Student: The target is bacterial large ribosomal subunit protein bL9.

Target sequence: MKVVLLEDVKGSGKKGELVNVSDGYARNFLFPRKLAKEANAQAMNELKNAQAAAEHRVQVEKDNANDAKAKLDGKSVKIVAKAGQGGKLFGSVTSKEIAEAIRAQYQVTIDKRRIESADIKAFGTFTCEIKLYTGISAKIYVVVGEE

Starting minibinder: GLEEFAEELEKVSEEEFEEALRELLDESPGFSEEEKEMLTQLFLVLIRSMKDAAKDYRETGDETYLRDRIEDMQALAELVGEENFREVMERAAQ

The predicted pose of the binder on its target:
């Protein structure tokens, strides 16, 4: 049986060492006196917990990205802007404005850095990509007009 | 910085990482064969998720997932020793 020593044990090792001892010595001497703990059981539990936590964290991230994709992919996002001659906007439509419009119209919060768009300086319909997670993206249609 | 770390992480070969990790574990007297196999699979999942997070960071500039994976890596590296884990990572990035 492998054990981790909790204290210096003459003939077995020093505090913190992983040592192999007989089952009887561990169960009848070391464990009752709190001189060691079973390394295999503790290590296995720690590994199982670490694996479950890592898997769960990643799955939640993917689920959130897929939920956002289901709400946004193929959708139109309306932005009202003012333009001068020839339909040229007085300023650009920014990723911040697109993120705010998505939040207002679809109740989805997107970090503006995840939005890829052309430089929008005119009325029209523009395709933008939202990178939600590695391998998960949505395409939206940003519709810029007057009202 | 974080950008350089993400670039180096994308260079890590999963196959070379697994080989280096198994060699490290075989040289380590404290792990059962079952523990070695569980550690190997756990660290492969970690490396895959870290490479995905690095790619996400480089594509978007949003560091959230990559910083979370770095915390996961730091916690898991303690299971084999931080210096041992660093050596495995260096070998896998060749």
């Amino acid at each position: 049986m492998k054990v981790v020593l909790l204290e210096d044990v003459k003939g077995s090792g020093k505090k913190g060492e992983l040592v192999n001892v007989s089952d009887g010595y561990a169960r009848n001497f070391l464990f009752p006196r709190k001189l060691a703990k079973e390394a295999n059981a503790q290590a296995m539990n720690e590994l199982k917990n670490a694996q479950a936590a890592a898997e769960h964290r990643v799955q939640v991230e993917k689920d959130n990205a897929n939920d956002a994709k289901a709400k946004l992919d193929g959708k139109s996002v309306k932005i009202v802007a003012k333009a001068g001659q020839g339909g040229k906007l007085f300023g650009s439509v920014t990723s911040k404005e697109i993120a705010e419009a998505i939040r207002a119209q679809y109740q989805v919060t997107i970090d503006k850095r995840r939005i890829e768009s052309a430089d929008i300086k005119a009325f029209g319909t523009f395709t933008c990509e939202i990178k939600l997670y590695t391998g998960i993206s949505a395409k939206i249609y940003v519709v810029v007009g007057e009202e | 910085g974080l950008e350089e770390f993400a670039e180096e992480l994308e260079k890590v070969s999963e196959e070379e990482f697994e080989e280096a990790l198994r060699e490290l574990l075989d040289e380590s007297p404290g792990f059962s064969e079952e523990e070695k196999e569980m550690l190997t699979q756990l660290f492969l999942v970690l490396i895959r998720s870290m490479k995905d997070a690095a790619k996400d960071y480089r594509e978007t500039g949003d560091e959230t997932y990559l910083r979370d994976r770095i915390e996961d890596m730091q916690a898991l590296a303690e299971l084999v020793g931080e210096e041992n884990f660093r050596e495995v990572m260096e070998r896998a990035a060749q």

All structures and outcomes here are computed predictions, not experimental measurements.

Does Y65V/L76M improve binding, or is it a liability?

Tutor: It's a large predicted liability. Binder Y65, in helix 4, rests against target E61 and Y133, while binder L76 only grazes target A50. The mutant has no reliable pose. Losing the aromatic ring is a plausible cause, though neither mutation is isolated. The start remains the working design.

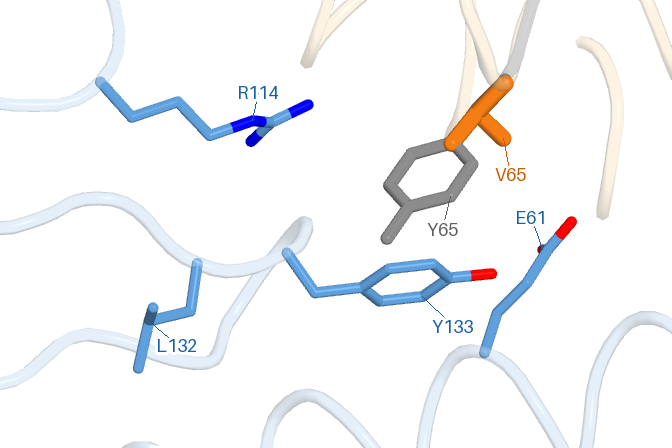
Y65V overlaid on the earlier pose near target E61 and Y133, with the old side chain gray, the new one orange and target residues blue. Each close-up shows one of several predicted models, with close polar atoms joined by dashes; the text follows the consensus of the predictions, so the two can differ.

Student: Is the L42I/Y65M mutant going to bind worse?

Tutor: Yes, worse, as modelled. Methionine keeps the contacts with target E61 and Y133, while binder residue 42, in helix 3, trades target A50 for L47 and keeps Q51. The pose shifts, and either mutation could be responsible.

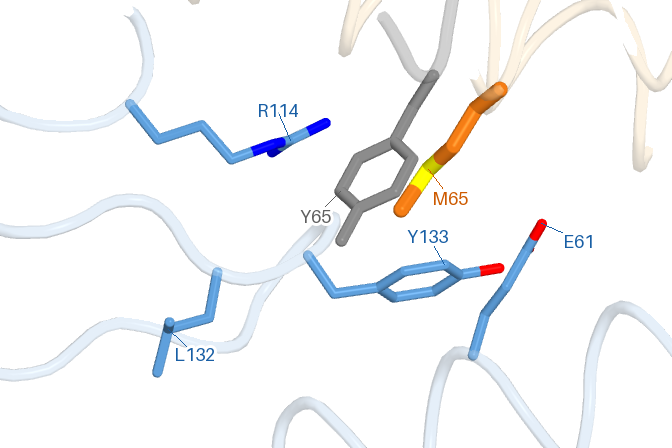
Y65M beside target E61, R114 and Y133.

Student: What's your best estimate: does E34D/D52K strengthen, weaken or preserve binding?

Tutor: Weakens it greatly, by this estimate. Binder E34 touches target M44, and binder D52 makes a backbone hydrogen bond with target T134. With one shortened and the other reversed in charge, no dependable arrangement emerges.

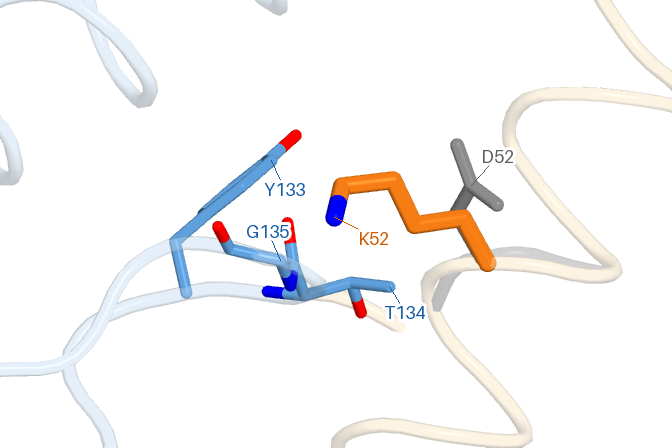
D52K overlaid on the earlier pose, near target Y133 and T134.

Student: Is D52N/G61W harmful or helpful to the complex?

Tutor: Very harmful, in the prediction. Binder G61 sits in a loop and hydrogen-bonds through its backbone to target R113. Tryptophan might strain that loop, or asparagine might disturb the contact with target T134, but the placement is too uncertain to tell.

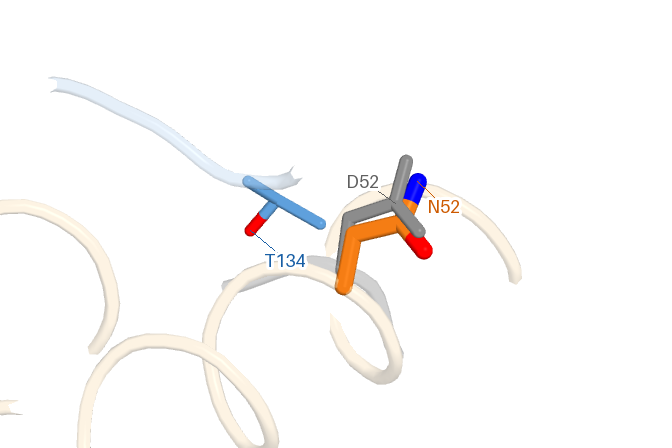
D52N beside target T134.

Student: Does G30R/D52Y improve binding, or is it a liability?

Tutor: It's a major predicted liability, again without a trustworthy pose. Binder loop residue G30 only brushes target K2 and L18. Every D52 replacement has fared badly, suggesting that aspartate suits the spot by target T134, although each comes with another mutation.

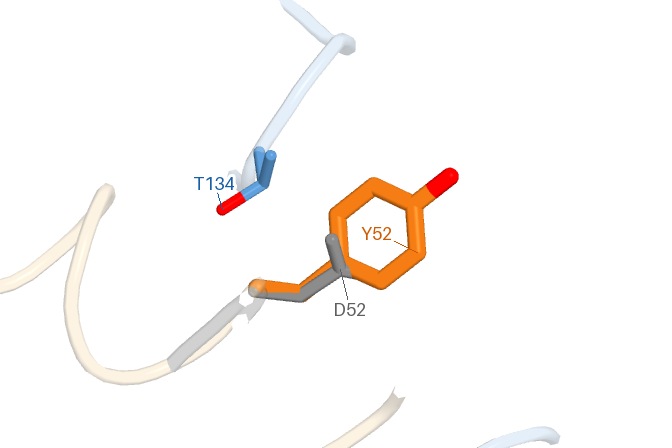
D52Y overlaid on the earlier pose, near target T134.

Student: Will L39V/D72H bind worse?

Tutor: No, about equally, as computed. Valine retains leucine's contact with target L47. Histidine gives up a salt bridge to target R57 and meets target A54. In the shifted pose, binder D68 pairs with that arginine, perhaps compensating. Neither mutation is kept.

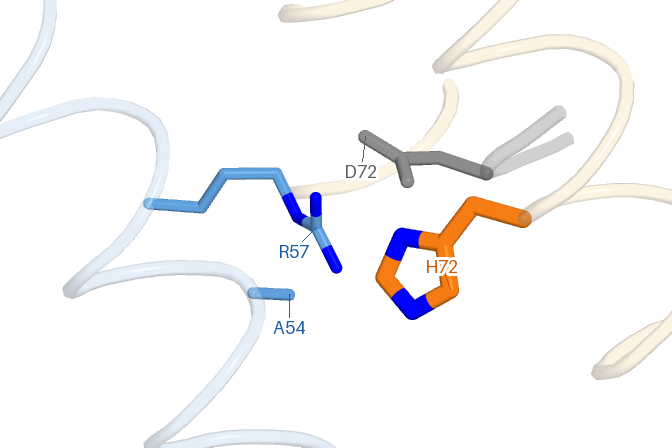
D72H beside target A54 and R57.

Student: Would you estimate that K55A/Y65Q strengthens, weakens or preserves binding?

Tutor: Weakens it sharply, by this estimate, leaving no settled pose. Binder K55 has no lasting target contact, so suspicion falls on glutamine, which lacks tyrosine's broad face for target E61 and Y133.

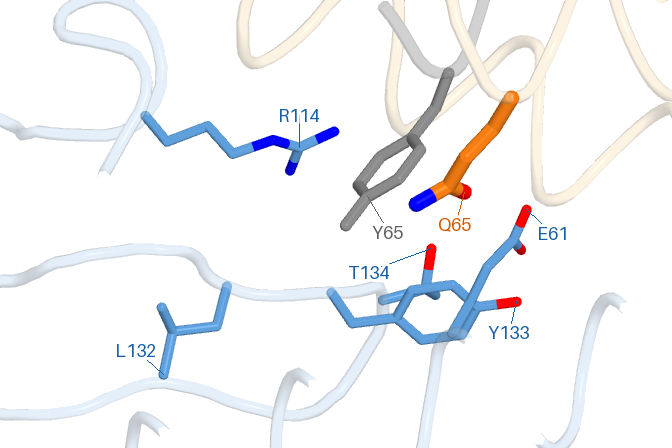
Y65Q beside target E61, R114 and Y133.

Student: Is S32W/Y65W harmful or helpful?

Tutor: Predicted to be very harmful. Binder loop residue S32 skims target K2 and N40, and with both tryptophans the binder cannot be placed reliably. Either could be too bulky, so an aromatic residue at 65 is no guarantee.

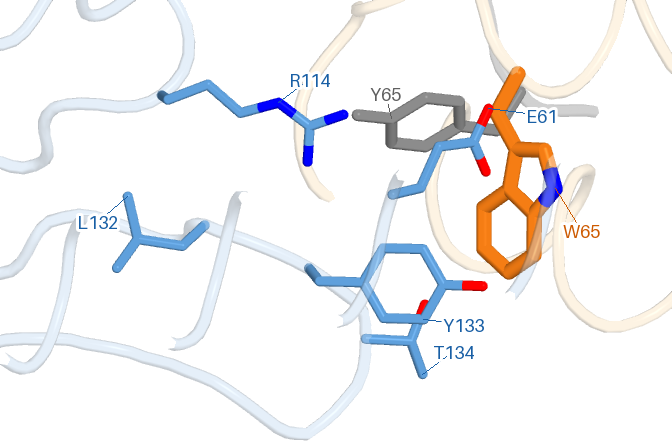
Y65W beside target E61, R114 and Y133.

Student: Is F31T/E34L an improvement or a liability?

Tutor: Neither; it's predicted to be neutral. Binder residue 31 loses a faint contact with target K2, and leucine lies against target M44 as glutamate did. Binder position 34 apparently needs no charge. The working design is unchanged.

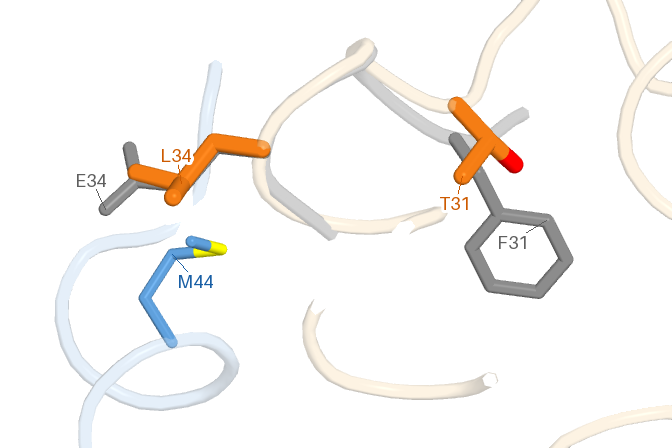
F31T/E34L near target M44, with the old binder overlaid on the new pose.

Student: Is L42I/L79F going to bind worse?

Tutor: No, far better, according to the prediction. Binder I42 again swaps target A50 for L47. In helix 4, F79 keeps leucine's contact with target L47 and also reaches E46, while binder E71 gains a salt bridge to target R57. Fuller hydrophobic cover of target L47 may explain the gain, though the credit belongs to the pair. This becomes the working design.

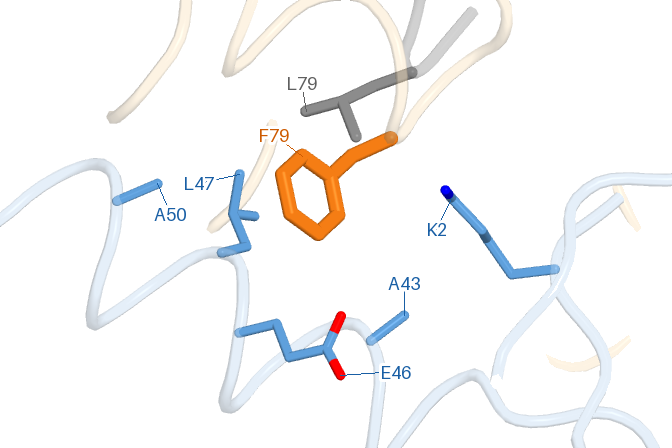
L79F beside target A43, E46 and L47.

Student: What's your estimate for G61W/F79K: stronger, weaker or preserved binding?

Tutor: Weaker, by this estimate. Lysine forms a salt bridge with target E46 and still touches L47, but probably covers it less well than phenylalanine. The bridge from binder E71 to target R57 disappears. Tryptophan preserves the backbone bond to target R113, so that bond doesn't require glycine.

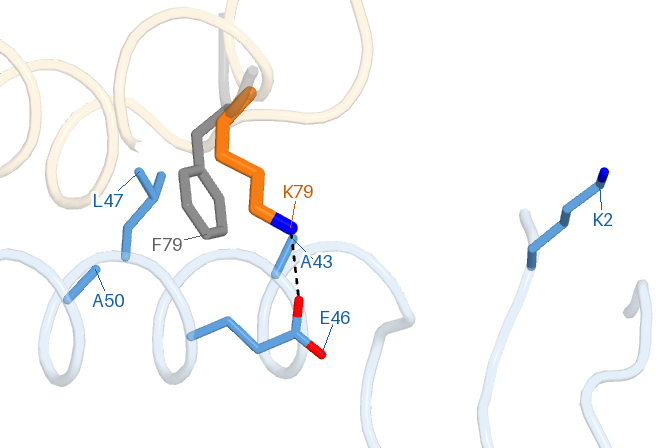
F79K beside target E46 and L47.

Student: Is S49L/A75P harmful or helpful?

Tutor: Helpful, as modelled. Neither original residue has a steady target contact. Leucine now reaches from binder helix 3 to target A54, E55 and V58, whereas proline in helix 4 just grazes target L47. The added nonpolar surface at 49 seems the likelier cause, but isn't tested alone. Both join the working design.

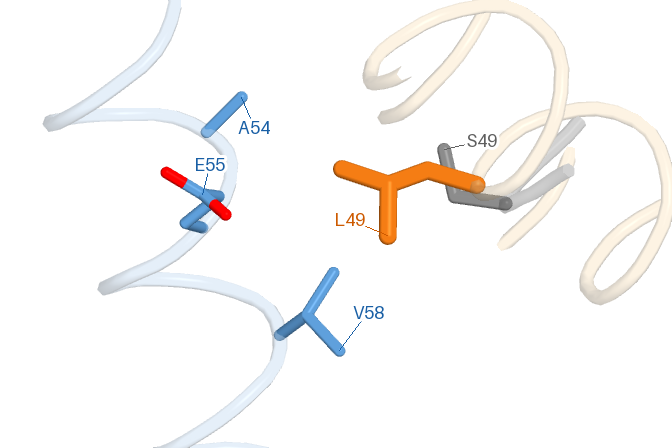
S49L beside target A54, E55 and V58.

Student: Does E27R/S28T improve binding, or is it a liability?

Tutor: Neither; the expected effect is neutral. These positions, in binder helix 2 and the following loop, make no persistent target contact before or after. They aren't carried forward.

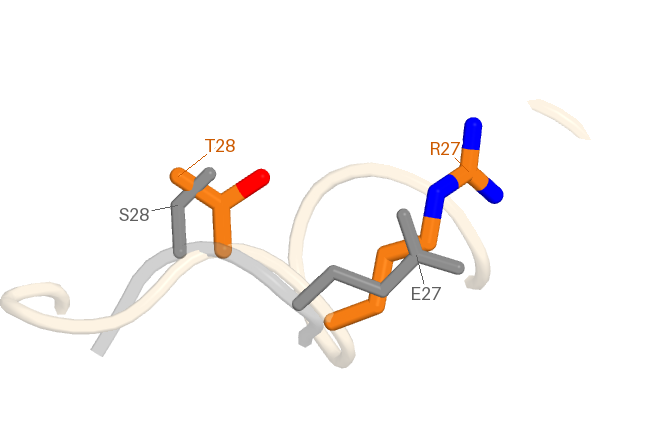
E27R/S28T, with no target residue close enough to draw.

Student: Will R48K/R69F bind worse?

Tutor: Yes, far worse, in the prediction. Binder residue 48 has no stable target contact either way. Phenylalanine at 69 keeps target V58 and adds A54, but forfeits arginine's salt bridge to target E61. That charge pair may matter more than extra nonpolar contact.

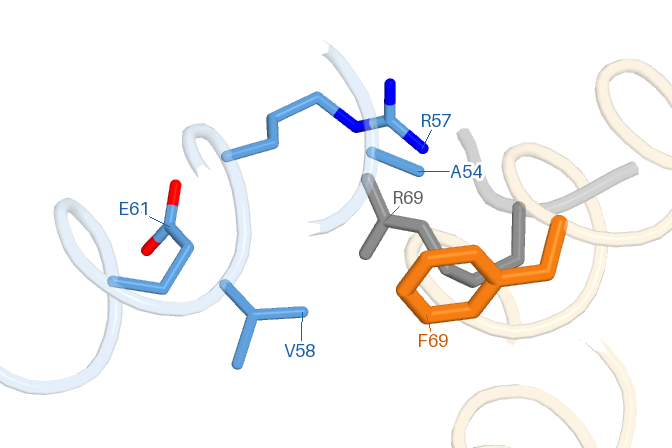
R69F beside target A54, V58 and E61.

Student: Do you expect L39Y/D72E to strengthen, weaken or preserve binding?

Tutor: Weaken it greatly, by this estimate. In the working design, L39 meets target M44; tyrosine adds target L47. Glutamate keeps aspartate's salt bridge to target R57. Binder E35 loses its hydrogen bond to target N40, but the contacts don't readily explain so large a drop.

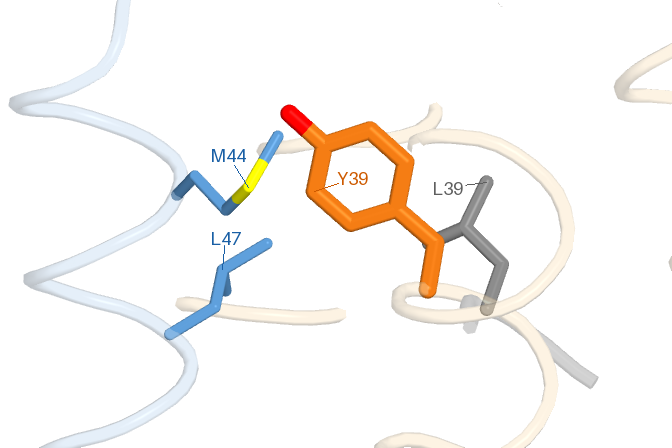
L39Y beside target M44 and L47.

Student: Is R69V/L76E harmful or helpful?

Tutor: Severely harmful, as computed, with no credible pose. Valine cannot form the salt bridge to target E61, and glutamate puts a charge where leucine lay against target L47. Either could be costly.

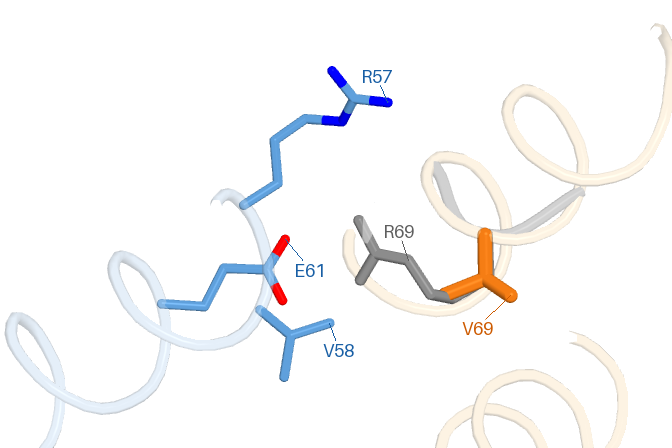
R69V overlaid on the earlier pose, near target R57, V58 and E61.

Student: Is E35D/L39I an improvement or a liability?

Tutor: Neither; predicted binding is about the same. The shorter aspartate loses the hydrogen bond to target N40, while isoleucine keeps target M44 and adds L47. The effects may offset each other or both be small. The working design stays.

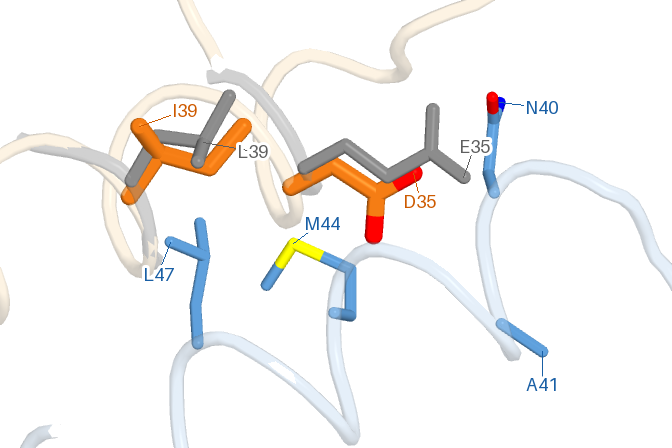
E35D/L39I beside target N40, M44 and L47.

Student: Which design is best overall?

Tutor: The one carrying L42I/S49L/A75P/L79F, with a confidently modelled interface and far better predicted binding than the start.

Its sequence: GLEEFAEELEKVSEEEFEEALRELLDESPGFSEEEKEMLTQIFLVLIRLMKDAAKDYRETGDETYLRDRIEDMQPLAEFVGEENFREVMERAAQ

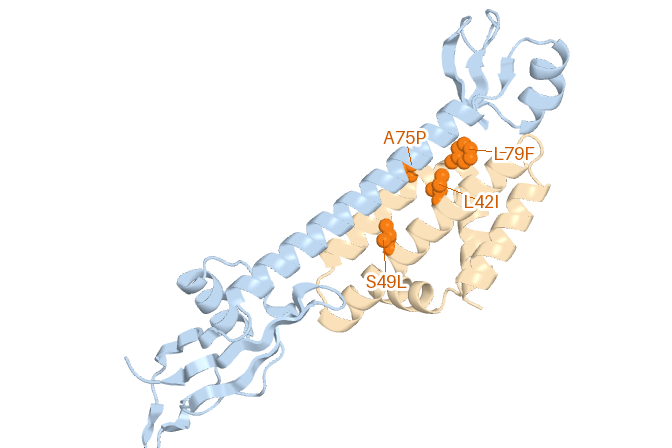
The final complex, with the target pale blue, the binder pale orange and side chains that differ from the start as orange spheres.

Student: What does this target want from a binder?

Tutor: The predictions favor hydrophobic side chains along the target helix: binder M38 and L39 against target M44, binder I42, L76 and F79 around target L47, and binder L49 by target A54 and V58. They also favor binder Y65 against target E61 and Y133.

Complementary charges complete the interface: binder R69 pairs with target E61, binder D72 with target R57, and binder D56 and D62 with the target's R113 and R114 patch.

Because mutations come in pairs, the cautions are inferences. Avoid replacing binder Y65, R69 or D52, even though D52 has no steady contact in the final complex. Avoid charges at binder 76 and 79, and prefer an aliphatic side chain to tyrosine at 39.